Designing a minibinder against an Actinomycetes ABM domain-containing protein

Target sequence: MFVATNRLFVPEDRAEEFEAHFRDNMRTYLPGVPGLRRSTLLRPTRPDQPYVSVNEFDTEEDFTAWVRSDSFKEAHKRNAGIARHVTGNAVETFQPTEDLVLIAS

Starting binder, 82 residues: SSSSSSEEDEYIEQLYLKMSRKMDKRIRKLLKKKGLSEVTYEELRAVFKILFQFYAPLLAKGEIDEEEIFRYLEDFIEDFLQ

The two are predicted to dock like this:
């Protein structure tokens, strides 16, 4: 599994607009992306913290193919209006270590 | 700031600034030619910053080079401004 994140700092007075538009963008452009298992937008619990977009791919090659794809390009084109409100961002990539699966009964 | 892991970060940042200046001249020329607003400039600049951060890890691994990134960004700008 290969995980890509984008931390997105958004002013509090723009947060509702950002969140709604970003979610609509996710619903439009992420279904059908090869190897994309799950996509999550994490809402900060305090105003000095960023939103975090989390995309979980089967492989690093699937992430690379997504970055080069028309779907990726169209998604970012569509998001330009809310991107102008982002005051800072950071893209980072990860490979998970060992999972601990916990089941409550 | 530390000297070891920051060398790659410094290279990536300097590349961003270099590409940003080249693309800025291109964007300004196209906006003037098409009569487009400063809001459009702000939108395109914001997206450029985000797109570059997705390309930077690929560049660091040698999977893409500077020329290829420049072509992708140039194509994106032309498509965005249609």
């Amino acid at each position: 599994m290969f995980v890509a994140t984008n931390r997105l700092f958004v002013p509090e007075d723009r947060a509702e607009e950002f969140e709604a538009h970003f979610r609509d963008n996710m619903r439009t452009y992420l279904p059908g992306v090869p190897g994309l298992r799950r996509s999550t937008l994490l809402r900060p619990t305090r105003p000095d913290q960023p939103y975090v977009s989390v995309n979980e791919f089967d492989t690093e090659e699937d992430f690379t193919a997504w970055v080069r794809s028309d779907s990726f390009k169209e998604a970012h084109k569509r998001n330009a209006g809310i991107a102008r409100h982002v005051t800072g961002n950071a893209v980072e990539t990860f490979q998970p270590t060992e999972d601990l699966v916990l089941i409550a009964s | 700031s530390s000297s070891s892991s920051s060398e790659e970060d410094e290279y990536i940042e300097q590349l961003y600034l270099k590409m940003s200046r080249k693309m800025d001249k291109r964007i300004r020329k196209l906006l003037k030619k098409k009569g487009l607003s400063e809001v459009t400039y702000e939108e395109l600049r914001a997206v450029f910053k985000i797109l570059f951060q997705f390309y930077a890890p690929l560049l660091a691994k040698g999977e893409i080079d500077e020329e290829e990134i420049f072509r992708y960004l140039e194509d994106f700008i032309e498509d965005f401004l249609q």

The site on this ABM domain-containing protein combines helical residues between Glu60 and Arg84 with strand residues such as Asn89 and Val91. It offers nonpolar side chains, including Phe63, Val67 and Phe72, and charged ones, including Arg68 and Lys77. The binder meets it with helices 2 and 3 and the loop between them.

All structures and outcomes here are computed, and none comes from an assay. Each trial is compared with the parent, meaning the best design so far.

Trial 1. Problem: With E43L and L58S, does the binder become more or less sticky toward the target? Solution: Far less sticky, the prediction says. In the parent's helix 2, Glu43 rests against target Ala80, Gly81 and Arg84, and Leu58 against target Thr64 and Val67. The variant cannot be placed reliably, so its contacts are unknown. Small, polar serine may give up nonpolar packing, but either substitution could be responsible.

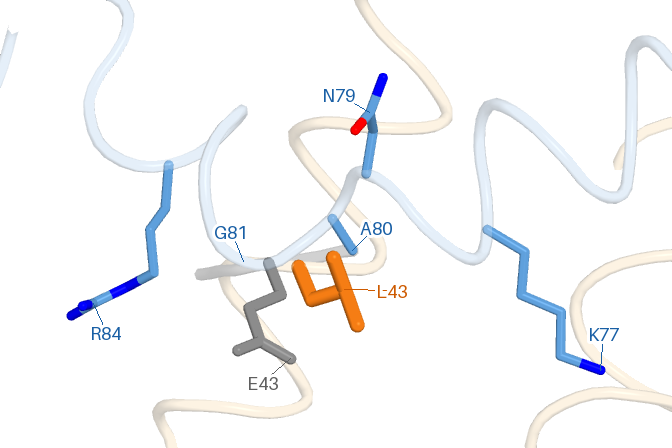
E43L, with the variant laid onto the parent's pose, shows the old side chain in gray, the new in orange, and target Lys77, Asn79, Ala80, Gly81 and Arg84 in blue. The close-ups each come from a single predicted structure, whose polar contacts are dashed; the text counts only contacts that most of the models share.

Trial 2. Problem: Could I64M change the binder's hold on the target? Solution: The predicted hold stays similar. Isoleucine and methionine at this loop position both just graze target Arg68, so little changes at the interface. The parent stays.

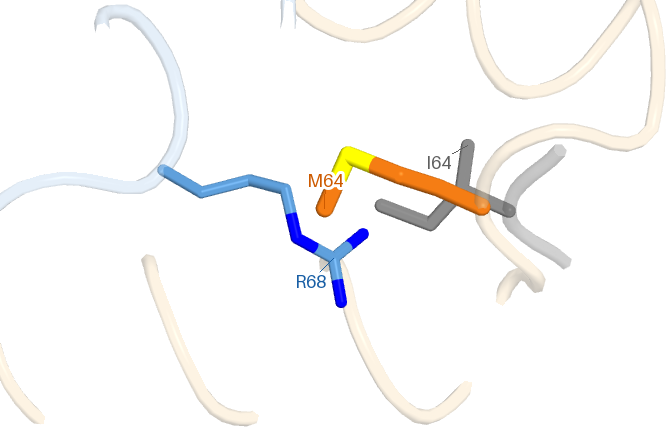
I64M beside target Arg68.

Trial 3. Problem: Should I worry about L51W or welcome it? Solution: Worry, as binding is predicted to worsen. Binder Leu51, in helix 2, sits against target Phe72 and His76, while tryptophan keeps only His76. Some packing appears elsewhere, but the salt bridge from binder Glu42 to target Arg84 is among the losses. The double ring may be too bulky here, shifting the helix.

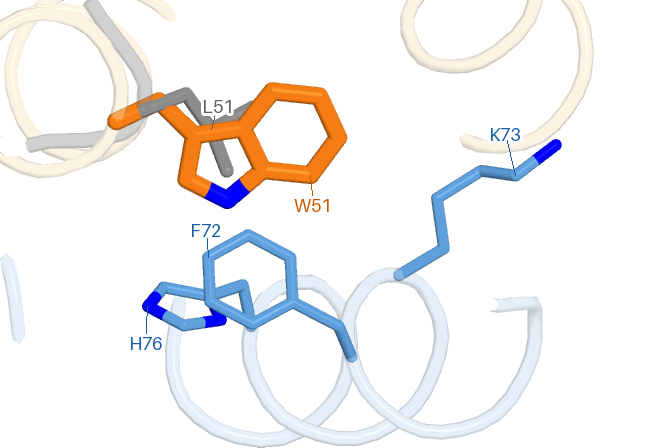
L51W with target Phe72, Lys73 and His76.

Trial 4. Problem: Would Y55F be a gain or a loss for binding? Solution: A predicted gain, and the variant becomes the parent. Both rings lie against target Val67 from helix 2, and they differ only by a hydroxyl, which suggests that this spot prefers a wholly nonpolar side chain. Elsewhere, binder Asp79 gains packing with target Lys77, while binder Gln53 loses its hydrogen bonds and packing with target Asn89.

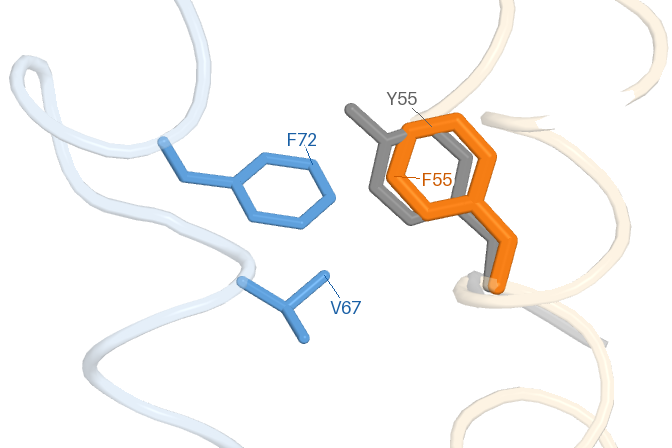
Y55F with target Val67 and Phe72.

Trial 5. Problem: Judge the S3M variant: which way does binding move? Solution: It is expected to hold steady, and the substitution is left behind. Position 3 lies in a loop near the binder's N-terminus, where neither serine nor methionine makes lasting contact with the target.

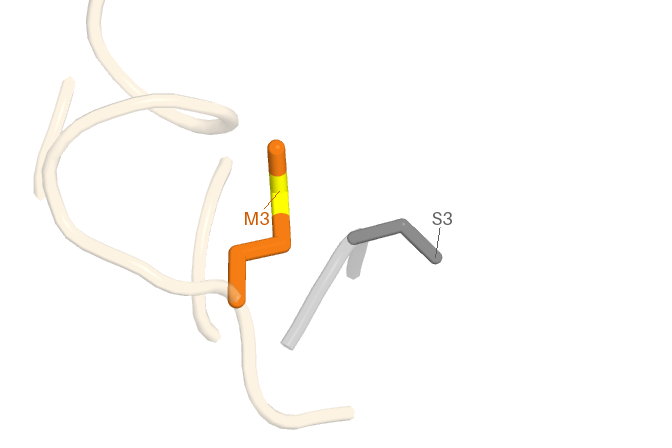
S3M, with the parent laid onto the new pose and no target residue close enough to draw.

Trial 6. Problem: Do F54M and D79N together favor binding or disfavor it? Solution: They strongly disfavor it in the prediction. Binder Phe54, in helix 2, nestles among target Asn6, Phe63, Trp66, Val67, Phe72 and Val91. Methionine reaches all but Asn6, yet probably fills this aromatic pocket less well than a flat ring. In helix 3, neutral Asn79 replaces the aspartate's salt bridge to target Lys77 with a backbone hydrogen bond. The two effects cannot be separated.

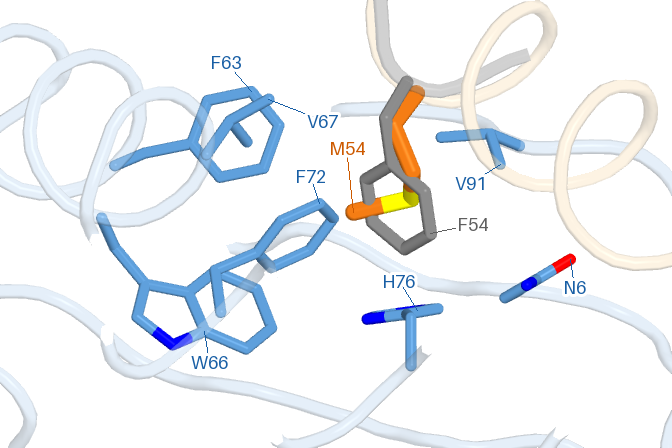
F54M among target Asn6, Phe63, Trp66, Val67, Phe72, His76 and Val91.

Trial 7. Problem: Can you tell me how Y72Q affects the binder's stickiness? Solution: The binder is predicted to be less sticky. Its Tyr72, in helix 3, leans on target Lys73, whereas glutamine hydrogen bonds to that lysine. Binder Gln53 regains target Asn89, but other contacts go, including binder Ala46 with target Arg84. An exposed hydrogen bond competes with water and may not repay the loss of the ring's broad surface.

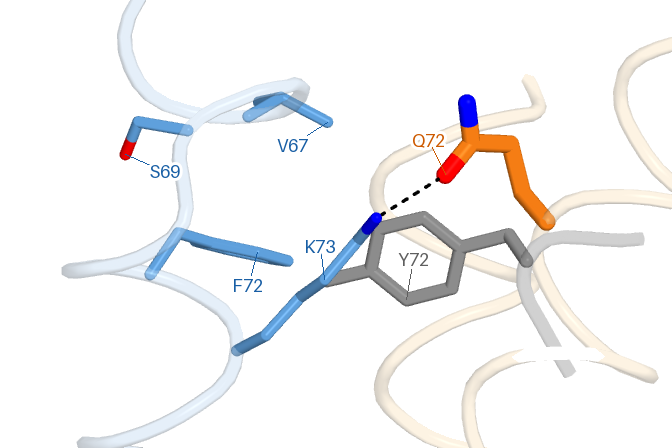
Y72Q with target Val67, Ser69, Phe72 and Lys73.

Trial 8. Problem: Would P57V with E63R tighten or loosen the binder's hold? Solution: The computed hold is tighter, and both substitutions pass into the parent. In the binder's loop, Glu63 hydrogen bonds to target Thr64. Arg63 packs against that threonine instead, keeps the backbone hydrogen bond to target Arg68, and adds salt bridges to target Glu60 and Glu61. In helix 2, Pro57 rests on target Thr93, while Val57 lightly brushes target Phe63, Val91 and Thr93. Binder Gln53 also recovers its bonds to target Asn89. Facing an acidic patch with a positive charge is a plausible benefit, but so is removing a proline from a helix, and neither is tested alone.

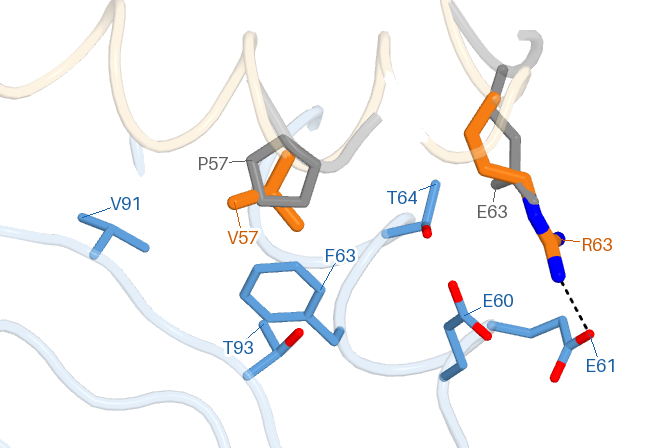
E63R and P57V with target Glu60, Glu61, Phe63, Thr64, Val91 and Thr93.

Trial 9. Problem: Are Q53H and L58F cause for hope or for concern? Solution: Concern, since binding is expected to worsen. Both sit in helix 2. Binder Gln53 hydrogen bonds to target Asn89 and to the backbone of Asn89 and Val91, but histidine hardly reaches either. Phe58 meets the same target residues as leucine: Phe63, Thr64 and Val67. The lost hydrogen bonds are a likely cost, though the larger ring may also contribute.

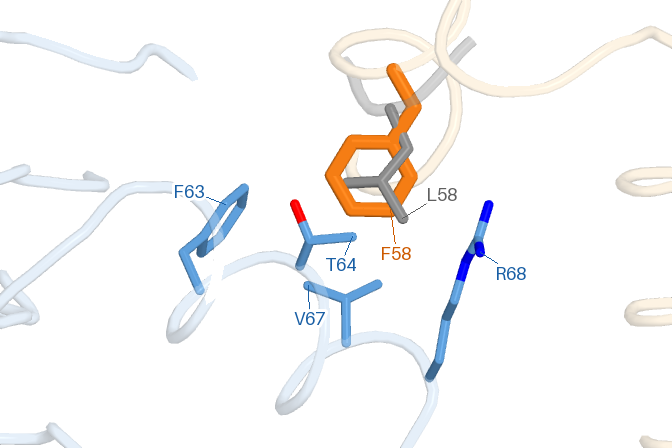
L58F with target Phe63, Thr64, Val67 and Arg68.

Trial 10. Problem: Is F80Y a gain or a loss for binding? Solution: Neither, by prediction, so the parent keeps Phe80. Either ring in helix 3 covers target Lys77 and Ala80, and the added hydroxyl seems to be tolerated without finding a partner on the target.

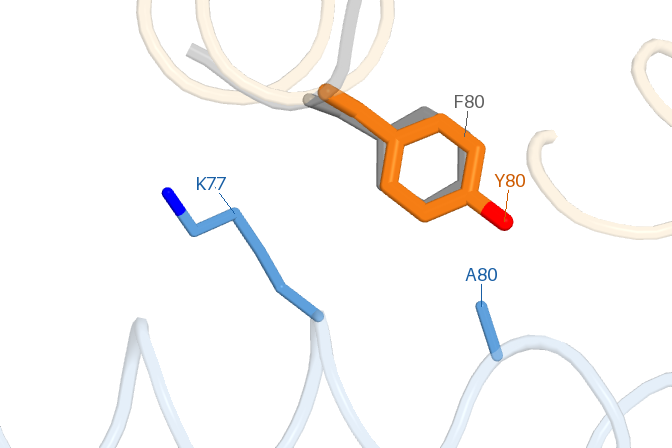
F80Y beside target Lys77 and Ala80.

Trial 11. Problem: Judge K49R: does binding climb, drop or stay level? Solution: Predicted binding stays level, and the parent is unchanged. Binder Lys49, in helix 2, only skims target Asn89. Arginine keeps the charge and extends to target Thr87 and Gly88, but all these contacts remain faint.

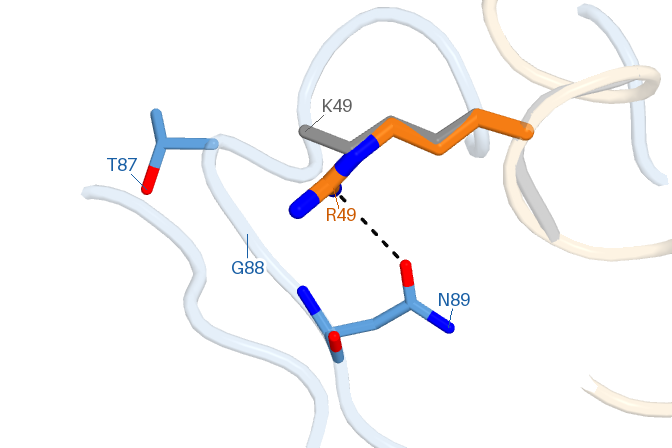
K49R near target Thr87, Gly88 and Asn89.

Trial 12. Problem: Does L51M favor binding or disfavor it? Solution: Neither, it seems from the prediction, and binder Leu51 stays. Methionine preserves the contacts with target Phe72 and His76. Unlike tryptophan, it is flexible and close to leucine in size, which probably lets it fit the same nonpolar space.

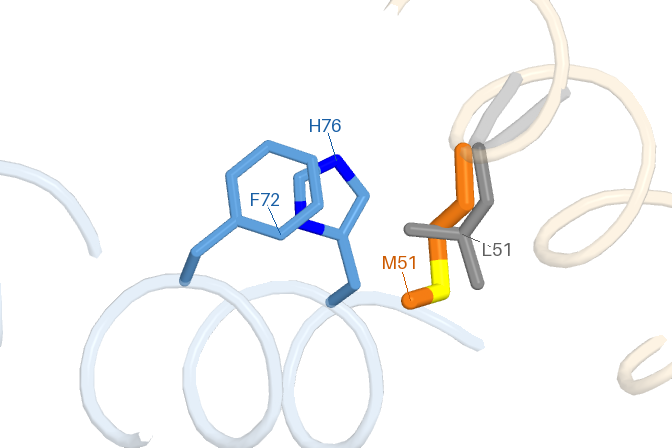
L51M against target Phe72 and His76.

Trial 13. Problem: With L58I and E68M, how does the binder's stickiness change? Solution: The modelled binder is less sticky. Its Ile58 still meets target Phe63, Thr64 and Val67. In helix 3, Glu68 forms a salt bridge with target Arg68, which uncharged methionine only grazes, and binder Ile64 loses its packing on that arginine too. The missing charge pair may explain the result, although isoleucine's different branching could also matter.

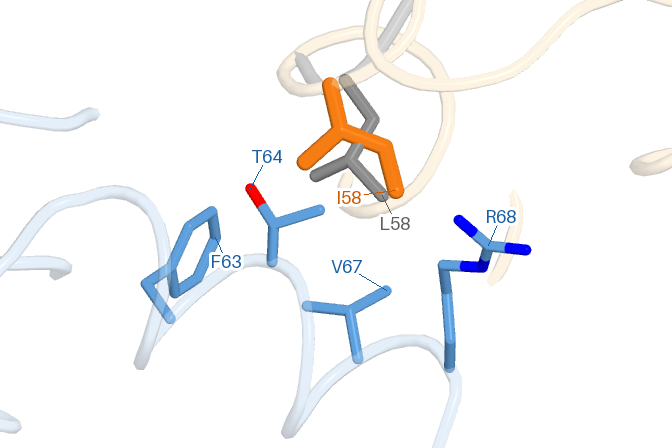
L58I with target Phe63, Thr64, Val67 and Arg68.

Trial 14. Problem: Could L51D and L58V alter the binder's hold? Solution: Yes, the predicted hold is far looser. Binder Asp51 hydrogen bonds to target His76 but loses target Phe72, while the smaller Val58 keeps leucine's partners. Farther along the helix, binder Glu42 loses its salt bridge to target Arg84, and binder Glu43 leaves target Ala80 and Gly81. Putting a charge into a nonpolar contact is probably costly, but valine's share is unknown.

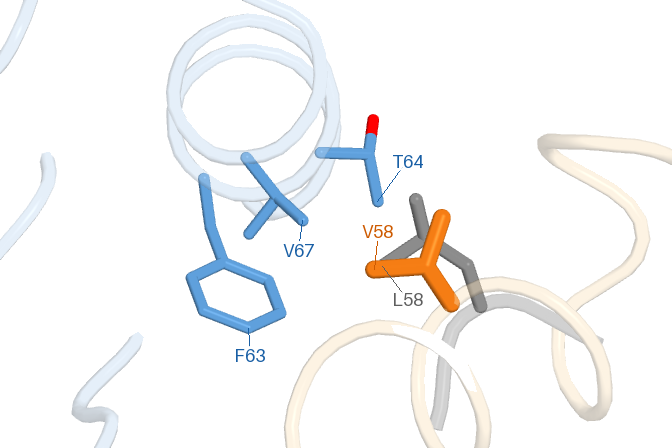
L58V with target Phe63, Thr64 and Val67.

Trial 15. Problem: Should I welcome A46I or be wary of it? Solution: Be wary, as binding is predicted to worsen greatly. Binder Ala46, in helix 2, fits against target Ala83 and Arg84, and isoleucine keeps only Ala83. Despite new contacts elsewhere, binder Glu42 parts from target Arg84, and binder Glu43 from target Ala80 and Gly81. The helices seem to approach so closely that a branched side chain wedges them apart.

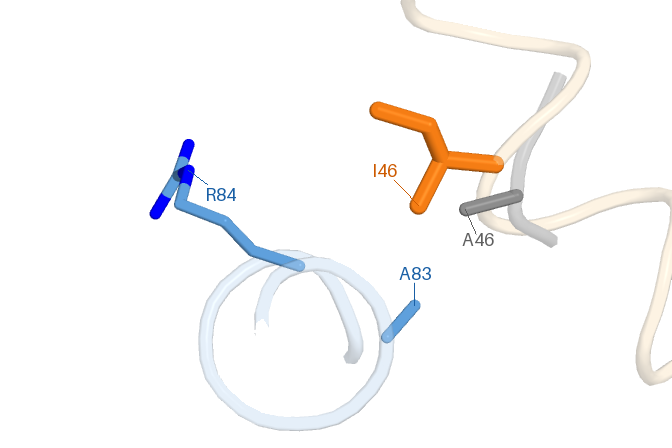
A46I beside target Ala83 and Arg84.

Trial 16. Problem: Would F54L with F80L be a gain or a loss? Solution: A large predicted loss. Binder Leu54 keeps target Phe72 and Val91 but no longer reaches Phe63, Trp66 or Val67. Binder Leu80 makes no stable contact where phenylalanine covers target Lys77 and Ala80. Leucine appears too small to replace either ring, though the damage cannot be divided between the two positions.

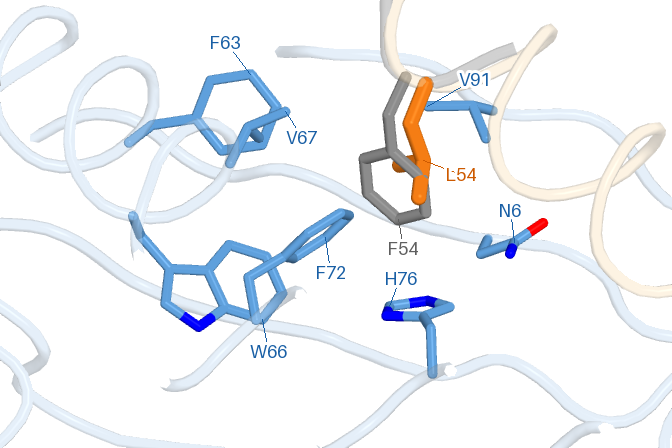
F54L among target Asn6, Phe63, Trp66, Val67, Phe72, His76 and Val91.

Trial 17. Problem: Judge the F55L variant: what happens to binding? Solution: Computed binding climbs, and Leu55 enters the parent. Leucine touches target Val67 more lightly than phenylalanine does, so its own contacts do not explain the gain. Binder Lys61 now reaches target Phe2, and binder Tyr72 hydrogen bonds to the backbone of target Val67, although binder Phe76 loses target His76. A smaller nonpolar residue may let its neighbors settle more favorably.

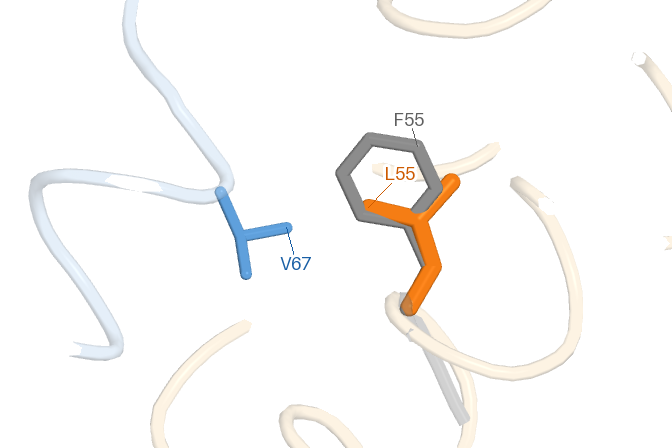
F55L beside target Val67.

Trial 18. Problem: Does Y72L favor binding or disfavor it? Solution: It is predicted to disfavor it. Binder Tyr72 bonds to the backbone of target Val67 and lies against target Lys73, whereas leucine keeps no consistent contact with the target. Together with the glutamine result, this suggests that the position benefits from tyrosine's reach and ring.

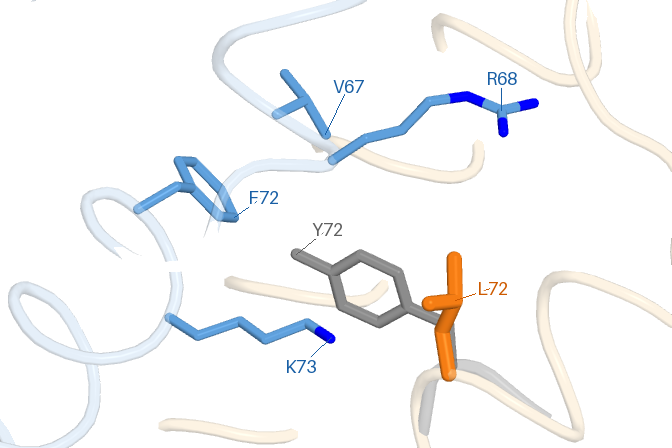
Y72L with target Val67, Arg68, Phe72 and Lys73.

The best design overall comes from trial 17. It differs from the start by Y55L, P57V and E63R, is predicted to bind far better, and has a confidently modelled interface.

Final sequence: SSSSSSEEDEYIEQLYLKMSRKMDKRIRKLLKKKGLSEVTYEELRAVFKILFQFLAVLLAKGRIDEEEIFRYLEDFIEDFLQ

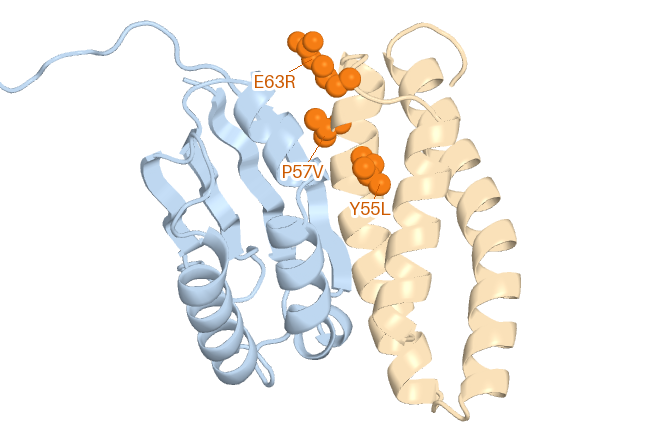
The final complex, with the target pale blue, the binder pale orange and the side chains that differ from the start as orange spheres.

What does this target want from a binder? The predictions favor a nonpolar core on helix 2, with sizes matched to the space available. That means small Ala46 against target Ala83 and Arg84, leucine or methionine at 51 against target Phe72 and His76, and leucine ahead of phenylalanine or tyrosine at 55. Binder Phe54 fills the aromatic pocket, with Leu58 alongside. Every variant that changes either fares worse, though always with a second substitution present. On helix 3, the predictions favor rings against the target's lysines: tyrosine at 72, and phenylalanine or tyrosine at 80.

Around this core, the favored design pairs opposite charges: binder Glu42, Glu68 and Asp79 with target Arg84, Arg68 and Lys77 respectively, and binder Arg63 with target Glu60 and Glu61. Binder Gln53 bonds to the backbone of the target's strand, and valine replaces proline at 57. These choices rest on contacts and paired substitutions, so their individual worth is less certain.

The predictions argue against bulk at binder position 46, tryptophan or probably a charge at 51, and glutamine or leucine at 72. The substitutions tried at 3, 49 and 64, where the binder touches the target lightly or not at all, bring no predicted benefit.